# Design review: a minibinder against a Nitrososphaera universal stress protein

The target was a universal stress protein from Nitrososphaera sp., or possibly one domain of it.

Target sequence: MVMKILVPFDFSEPSAKALRHAMTLSGVMSSKNEVIVLHVIEELSTRMALEQAFGTGRWKEEEERRKKEGKETELGEYEQDLVAQMERYAKRIAEEVGAGAPAMRYLIRVGGRPADRILEVAKEESCDLVVLGSVGHSGLAKMLKMGSVSREVLEKSPCPATIVH

Starting binder sequence: SRVREIRRRLYELIHKVRDARKNGPDREALEEALREFRELLAEADALSARQRRGLRSLFFILIDKFARTFGEEVAEEIERDIRPVLFRDD

Co-folded model of the target and the binder:
């Protein structure tokens, strides 16, 4: 049986600790596991920022033109750049843990609320566990010892969720 | 808004750094990119924690572009500067 462990990752130290925990947990389990690392691009859209900054709607037309020509889109390139960074971090953490690395998958979601994207992926991928980092310094974290995203995911997760401090 | 302007300039810098790779990057191109980066990071430092959190993806894309164009040592220096700003709570 393969367990699917979802790790939301935003390059912060809490999210890195969550990823380390997921890898450590996967290493001590007797079953093969898959760790799914998810990054949510929070800003409304790189496209929207471009349109407002340059006063043009032509970015959508450029995206469609590049698609027709079989070229990589701007958003696709940025997603690949972020995956490369996530892989770099995951490799560093795996080396520090010293155990055999689990099977890794990297997912990007763009826009919307991070909690919503995390919950969607947990359901879509039929995840067995969500491992979350703590955001110990936010104002909301003082009441719950966790960030607002982590709290919402914990409340609504379709599967068990674990907070890593 | 201020965060929108910073995002736009980040996007422009990302493209400038990427394009420098195509032309064979040199020390002058690196120094200019670093000056623009430092300016943007200082402006981002003045934003709220929520606003700075919204810039994380673009700054980490920028790190990747610096790594590909100017090398890993430069990218590591960039990351060390970015972290205290982007992950500081208010």
């Amino acid at each position: 049986m393969v367990m699917k462990i979802l790790v939301p990752f935003d390059f912060s130290e809490p999210s890195a600790k969550a990823l380390r925990h997921a890898m450590t947990l996967s290493g001590v389990m007797s079953s093969k596991n898959e760790v799914i690392v998810l990054h949510v691009i929070e800003e409304l859209s790189t496209r929207m920022a471009l349109e407002q900054a340059f006063g043009t709607g032509r970015w959508k037309e450029e995206e469609e033109r590049r698609k027709k020509e079989g070229k990589e889109t701007e958003l696709g390139e940025y997603e690949q750049d972020l995956v490369a960074q996530m892989e770099r971090y995951a490799k560093r953490i795996a080396e520090e843990v010293g155990a055999g690395a689990p099977a890794m998958r990297y997912l990007i979601r763009v826009g919307g609320r991070p909690a919503d994207r995390i919950l969607e992926v947990a359901k879509e991928e039929s995840c067995d566990l969500v491992v979350l980092g703590s955001v110990g310094h936010s104002g909301l974290a003082k009441m719950l010892k966790m960030g607002s995203v982590s709290r919402e995911v914990l409340e609504k997760s379709p599967c068990p969720a674990t907070i890593v401090h | 808004s201020r965060v929108r302007e910073i995002r736009r300039r980040l996007y422009e810098l990302i493209h400038k750094v990427r394009d420098a790779r195509k032309n064979g990057p040199d020390r002058e191109a690196l120094e200019e990119a670093l000056r623009e980066f430092r300016e943007l990071l200082a402006e981002a430092d003045a934003l709220s924690a929520r606003q700075r959190r919204g810039l994380r993806s673009l700054f980490f894309i920028l790190i990747d572009k610096f790594a590909r164009t100017f090398g890993e040592e430069v990218a590591e220096e960039i990351e060390r500067d970015i972290r205290p700003v982007l992950f500081r709570d208010d």

Every structure and effect on binding described here is a computed estimate, and none was measured.

## Round 1: Ile63Thr and Phe87Tyr

In silico, the affinity of the Ile63Thr and Phe87Tyr variant fell far below that of the starting design, which remained the baseline. Binder Ile63, on helix 3, had only grazed target Gln85, while Phe87, on helix 4, had packed against target Phe11 and Ser12. Both changes added a hydroxyl to a nonpolar position. The variant could not be placed reliably on the target, so there were no new contacts to inspect, and this round alone could not separate the two changes.

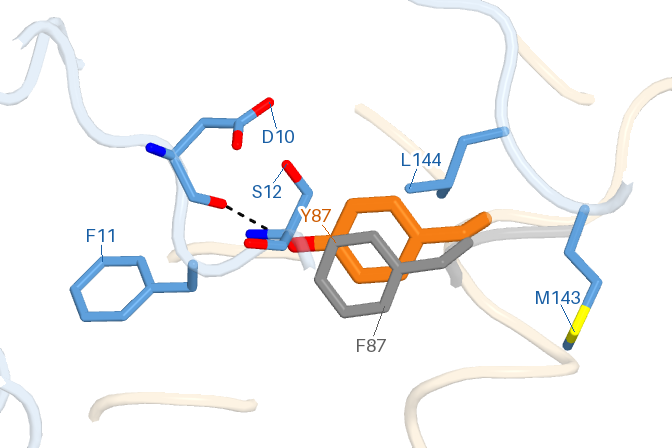
Phe87Tyr near target Asp10, Phe11, Ser12, Met143 and Leu144, with the old side chain in gray, the new one in orange and target residues in blue. Only one of the repeated predictions is pictured each time, with dashes for its possible hydrogen bonds; the description keeps to bonds found in a majority of the models.

## Round 2: Ala67Leu

When Ala67Leu was applied to the binder, predicted binding went up. Ala67, on helix 3, had made no lasting contact, whereas the longer leucine packed against target Arg88. An arginine offers a nonpolar stem as well as a charged tip, and covering that stem may have outweighed the accompanying loss of binder Glu72's salt bridge to the same residue. The variant became the baseline.

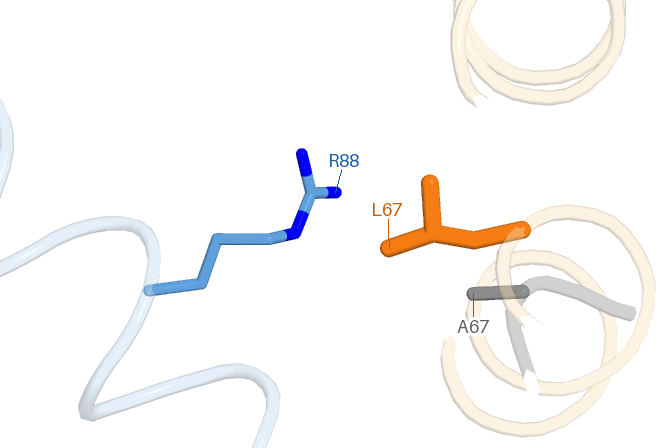
Ala67Leu beside target Arg88.

## Round 3: Phe60Gln

The Phe60Gln variant showed a large decrease in predicted affinity relative to the baseline. Binder Phe60, on helix 3, had packed against target Phe11 and Tyr89, with a backbone hydrogen bond to target Gln85. With glutamine there, no trustworthy binding pose emerged. Glutamine retains the same backbone groups, so the likelier cause was the replacement of a broad, nonpolar ring with a flexible amide poorly suited to these aromatic partners. Phe60 was kept.

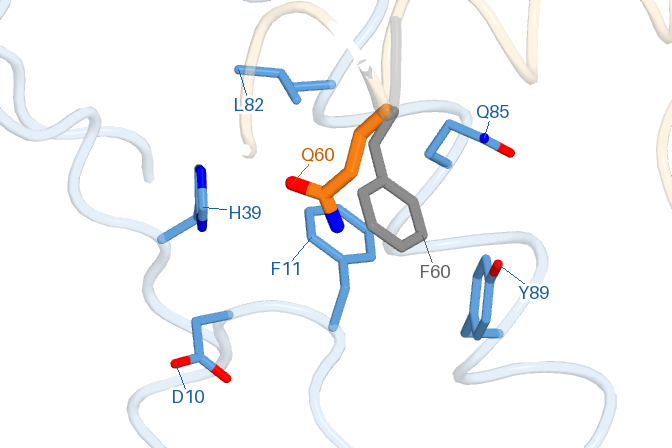
Phe60Gln, laid onto the earlier design's pose, with target Asp10, Phe11, His39, Leu82, Gln85 and Tyr89.

## Round 4: Tyr11Gly and Phe87Tyr

With the binder modified by Tyr11Gly and Phe87Tyr, its computed affinity held steady. Binder Tyr11, on helix 1, had packed against target Gln52, while the glycine only brushed target Ala53. Tyr87 preserved the packing on target Phe11 and Ser12 and added a hydrogen bond to the backbone of target Asp10. Elsewhere, binder Arg7 gained packing and a hydrogen bond with target Ser45, and binder Leu58 settled against target Leu50.

These gains may have offset the missing ring, or none of the differences may have mattered much. Tolerance of Tyr87 here shifted suspicion for round 1 toward Ile63Thr. Neither change was carried forward.

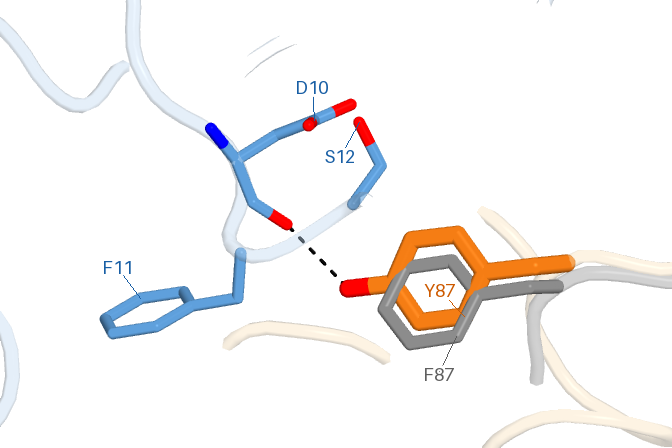
Phe87Tyr with target Asp10, Phe11 and Ser12.

## Round 5: Gly54Ala

The modelled affinity of the Gly54Ala variant was on par with the baseline. Binder Gly54, on helix 3, had lightly touched target Glu43, and alanine made no consistent contact. Alanine generally suits a helix better than glycine, but no benefit showed. Target Arg88 exchanged partners, losing its packing with binder Leu67 and gaining a salt bridge with binder Glu79. The baseline stood.

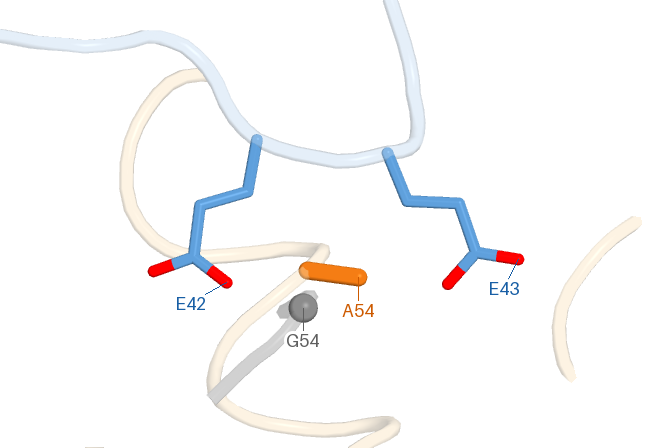
Gly54Ala near target Glu42 and Glu43.

## Round 6: Arg68His

With Arg68His applied, predicted binding stayed flat. Binder Arg68, on helix 3, had formed a salt bridge with target Asp81 in the starting design, but in this baseline it merely skimmed target Ala84. Histidine made no stable contact, and binder Tyr11 picked up packing against target Ala49. The long, charged side chain seemed to contribute little in this pose, though replacing it offered no advantage, and arginine stayed.

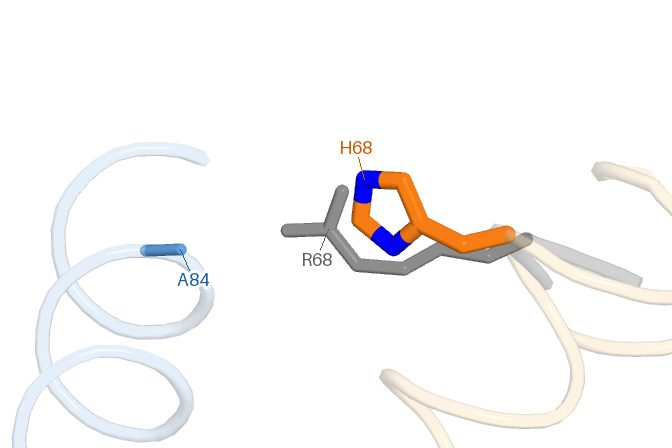
Arg68His beside target Ala84.

## Round 7: Arg68Phe

For the Arg68Phe variant, predicted affinity decreased sharply, and the change was dropped. The arginine's glancing contact with target Ala84 gave way to a complex with no dependable pose. Losing that contact or the charge was an unlikely explanation, since the mostly neutral histidine had been tolerated. A larger, wholly nonpolar ring may have been unsuitable at this edge of the interface, but the contacts did not account for so large a drop.

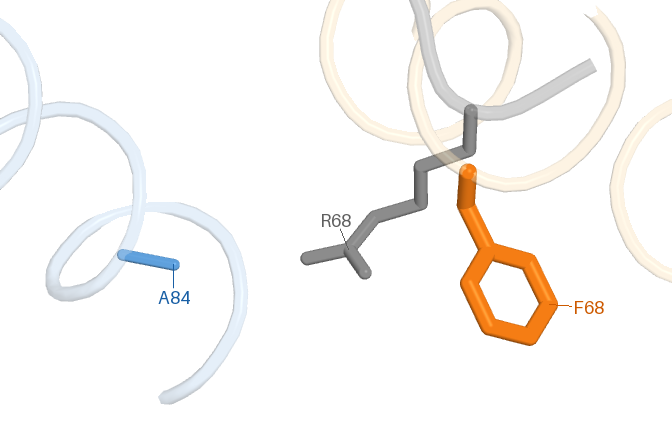
Arg68Phe beside target Ala84.

## Round 8: Arg83His

Through Arg83His, the binder's predicted affinity for the target rose. Binder Arg83, on helix 4, had hydrogen-bonded to the backbone of target Phe11; histidine bonded to target Tyr89 instead. A compact ring that can donate or accept a hydrogen bond is a plausible partner for a tyrosine, and it has less flexibility to lose on binding than arginine.

More distant contacts also moved. Binder His15 gained a hydrogen bond and binder Arg18 a salt bridge with target Glu74, although Arg18 also approached the like-charged target Arg66, and binder Leu67 lost its packing on target Arg88. The improvement therefore belonged to the change, but not necessarily to its local bond. His83 joined Leu67 in the baseline.

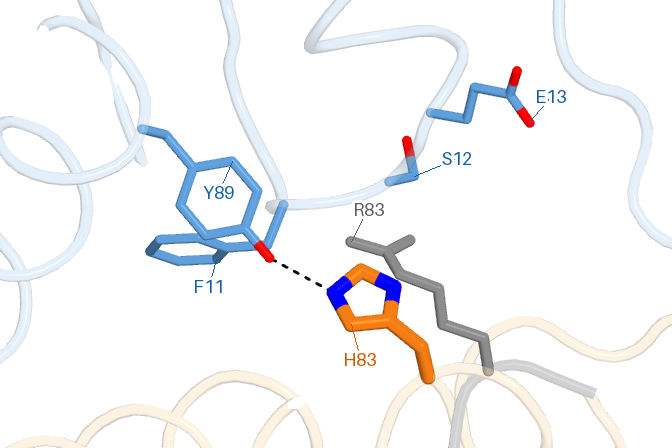
Arg83His with target Phe11, Ser12, Glu13 and Tyr89.

## Round 9: Arg53His and Ser57Ile

In silico, the affinity of the Arg53His and Ser57Ile variant declined steeply relative to the baseline. Both binder positions lay on helix 3. Arg53 had made a salt bridge with target Glu42 and had both hydrogen-bonded to and packed against target His137. Ser57 had hydrogen-bonded to His39 and packed against Ile41, on a strand of the target.

The variant had no credible pose. Histidine lacks arginine's reach and dependable charge, while isoleucine removes serine's hydroxyl and adds branched bulk. Either change could have been responsible, and both were discarded.

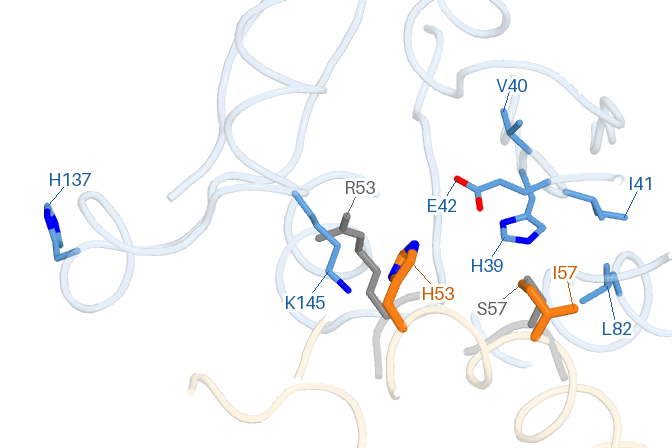
Ser57Ile and Arg53His with target His39, Val40, Ile41, Glu42, Leu82, His137 and Lys145.

## Round 10: Tyr11Leu and Asp64Asn

When Tyr11Leu and Asp64Asn were applied together, computed binding went up. Binder Asp64, on helix 3, had packed against target Asp81 and Gln85 and hydrogen-bonded to Gln85, but its negative charge sat close to that of Asp81. Asparagine, similar in shape but neutral, kept those contacts and added a hydrogen bond to Asp81.

Binder Tyr11 had by then been packing against target Ala49, Leu50, Ala53 and Tyr78, whereas leucine made no persistent contact. The pose shifted, and helix 1 also lost Arg4's packing on target Gln52, His15's bond to target Glu74 and Arg18's unfavorable approach to target Arg66. Turning the repulsion at Asp81 into a hydrogen bond was the most natural explanation for the gain, but neither change was tested alone. Both entered the baseline.

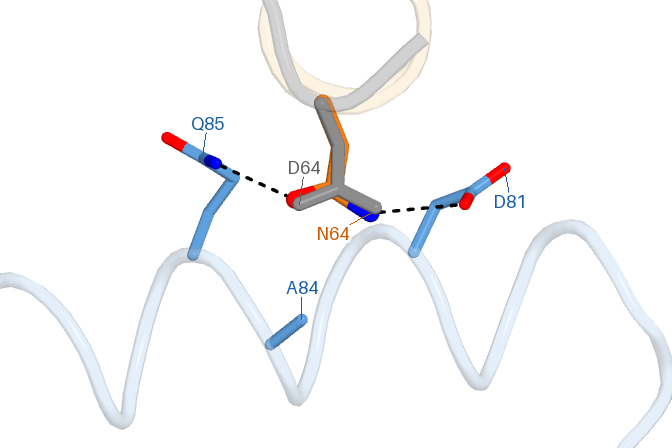
Asp64Asn with target Asp81, Ala84 and Gln85.

## Round 11: Glu5Ile and Leu58Tyr

The variant carrying Glu5Ile and Leu58Tyr matched the baseline in predicted affinity. Binder position 5, on helix 1, had no regular target contact with either side chain. On helix 3, Leu58 had likewise been unengaged, and the larger tyrosine only just reached target Glu43. Binder Leu11 gained packing on target Tyr78 and binder Arg18 a salt bridge with target Glu74, while binder Asp89 lost its packing on target His137. This peripheral reshuffling brought no evident benefit, and neither change was kept.

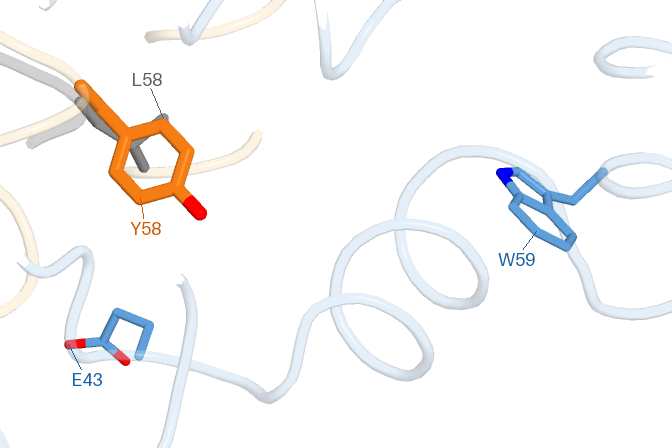
Leu58Tyr near target Glu43 and Trp59.

## Round 12: Arg4Glu and Arg18His

Modified by Arg4Glu and Arg18His, the binder held steady in modelled affinity. Position 4, on helix 1, stayed out of steady contact before and after its charge was reversed. Further along that helix, Arg18's salt bridge with target Glu77 dwindled to a faint touch from histidine, while binder His15 gained packing on target Trp59. The salt bridge appeared dispensable, perhaps because water competes well for such charges or because the new packing compensated. The baseline was unchanged.

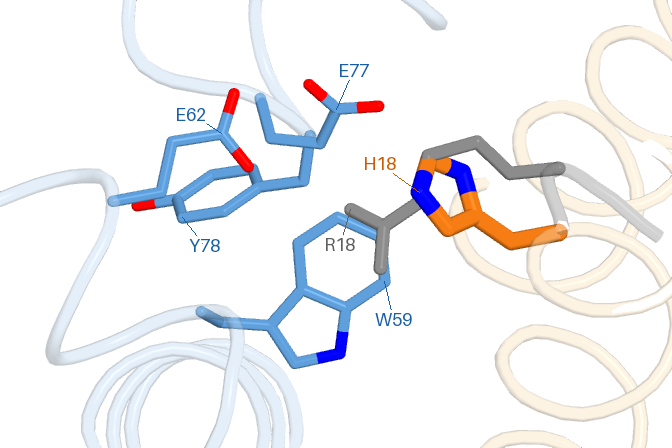
Arg18His with target Trp59, Glu62, Glu77 and Tyr78.

## Round 13: Phe87Tyr

Tested alone, Phe87Tyr gave a predicted affinity on par with the baseline. As in round 4, the ring stayed against target Phe11 and Ser12, and the tyrosine hydrogen-bonded to the backbone of target Asp10. Binder Phe60 gained packing on target Gln85 and binder His83 a bond to the backbone of target Phe11, while binder Asp89 lost its packing on target His137.

The new bond may only have repaid the cost of taking the hydroxyl out of water. The result again pointed to Ile63Thr, alone or in combination, as the problem in round 1, although the baseline had since changed. Phe87 was retained.

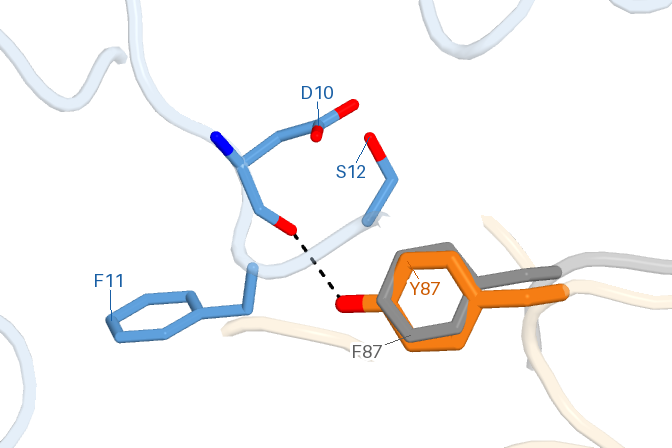
Phe87Tyr alongside target Asp10, Phe11 and Ser12.

## Round 14: Arg18Gln and Lys65Asp

With Arg18Gln and Lys65Asp applied, predicted binding went down. Binder Lys65, on helix 3, had formed salt bridges with target Glu77 and Asp81 and packed against Asp81. Aspartate lost these and placed a negative charge beside Asp81. Glutamine at binder position 18 gave up arginine's salt bridge and scarcely met target Glu77. A new salt bridge from binder Arg68 to target Asp81 did not make up the difference.

Because losing Arg18's bridge had been tolerated in round 12, Lys65Asp was the likelier cause, though stripping both partners from Glu77 at once may also have mattered. Both changes were rejected.

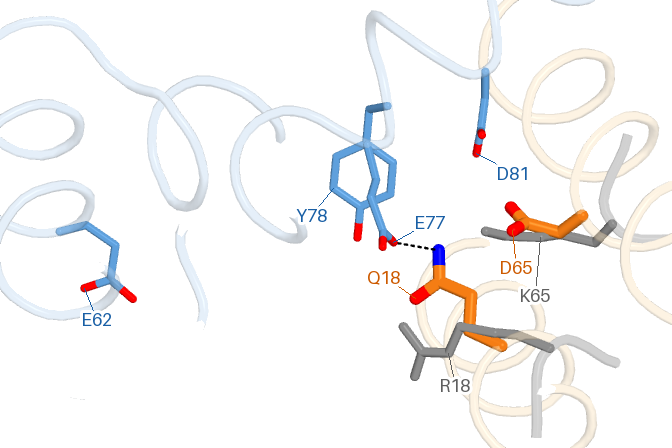
Lys65Asp and Arg18Gln with target Glu62, Glu77, Tyr78 and Asp81.

## Round 15: Glu5Lys

The Glu5Lys variant matched the baseline in computed affinity. Neither glutamate nor lysine at this helix 1 position engaged the target. Together with the isoleucine in round 11, this suggested that the position lay too far from the interface for its charge to matter. Glu5 stayed.

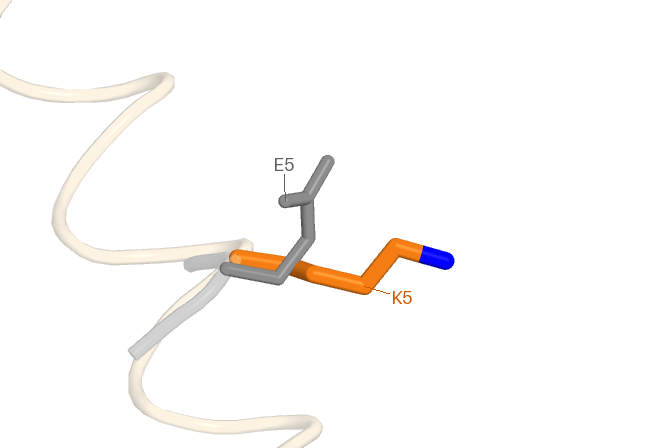
Glu5Lys, with no target residue close enough to be drawn.

## The resulting design

The best design came from round 10 and carried Tyr11Leu, Asp64Asn, Ala67Leu and Arg83His. It was predicted to bind far better than the starting design, with a confidently modelled interface.

Final binder sequence: SRVREIRRRLLELIHKVRDARKNGPDREALEEALREFRELLAEADALSARQRRGLRSLFFILINKFLRTFGEEVAEEIERDIHPVLFRDD

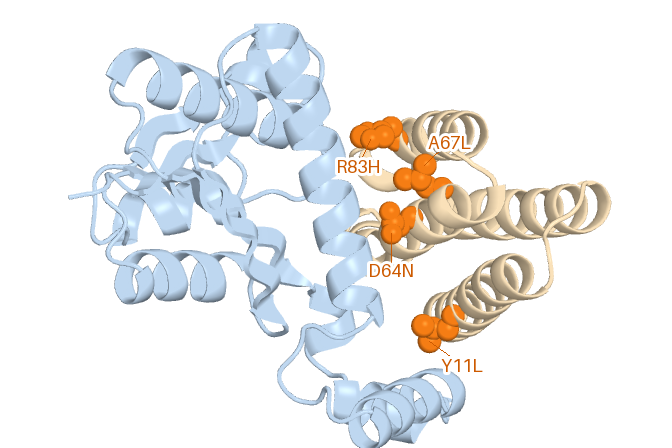
The whole final complex, with the target in pale blue, the binder in pale orange and the side chains that differ from the start as orange spheres.

## What the target wants from a binder

The predictions favored aromatic packing around target Phe11. Binder Phe60, against target Phe11 and Tyr89, had the clearest evidence of being essential, and position 87 accepted either phenylalanine or tyrosine against target Phe11 and Ser12. At position 83, histidine was preferred to arginine and hydrogen-bonded to target Tyr89. Nonpolar Ile61 covered target Tyr78, Asp81 and Leu82, with Ile14 also on Tyr78 and Ile63 on target Gln85. Leucine was favored over alanine at 67, although its packing on target Arg88 did not persist.

Near target Glu77 and Asp81, the predictions favored a neutral amide at binder position 64 and a positive charge at 65, though both lessons came from paired changes. A small polar Ser57 fitted against target His39 and Ile41. Salt bridges from binder Arg56 to target Asp10, Glu72 to target Arg88, and Glu79 to target Arg88 and Arg92 bordered the interface, but those binder positions were never varied.

The changes to avoid, on these predictions, were glutamine at 60, phenylalanine at 68, Arg53His with Ser57Ile, probably threonine at 63, and probably any acidic side chain facing target Asp81. Binder positions 4, 5, 11, 18, 54 and 58 appeared more tolerant and offered little evident gain in predicted affinity.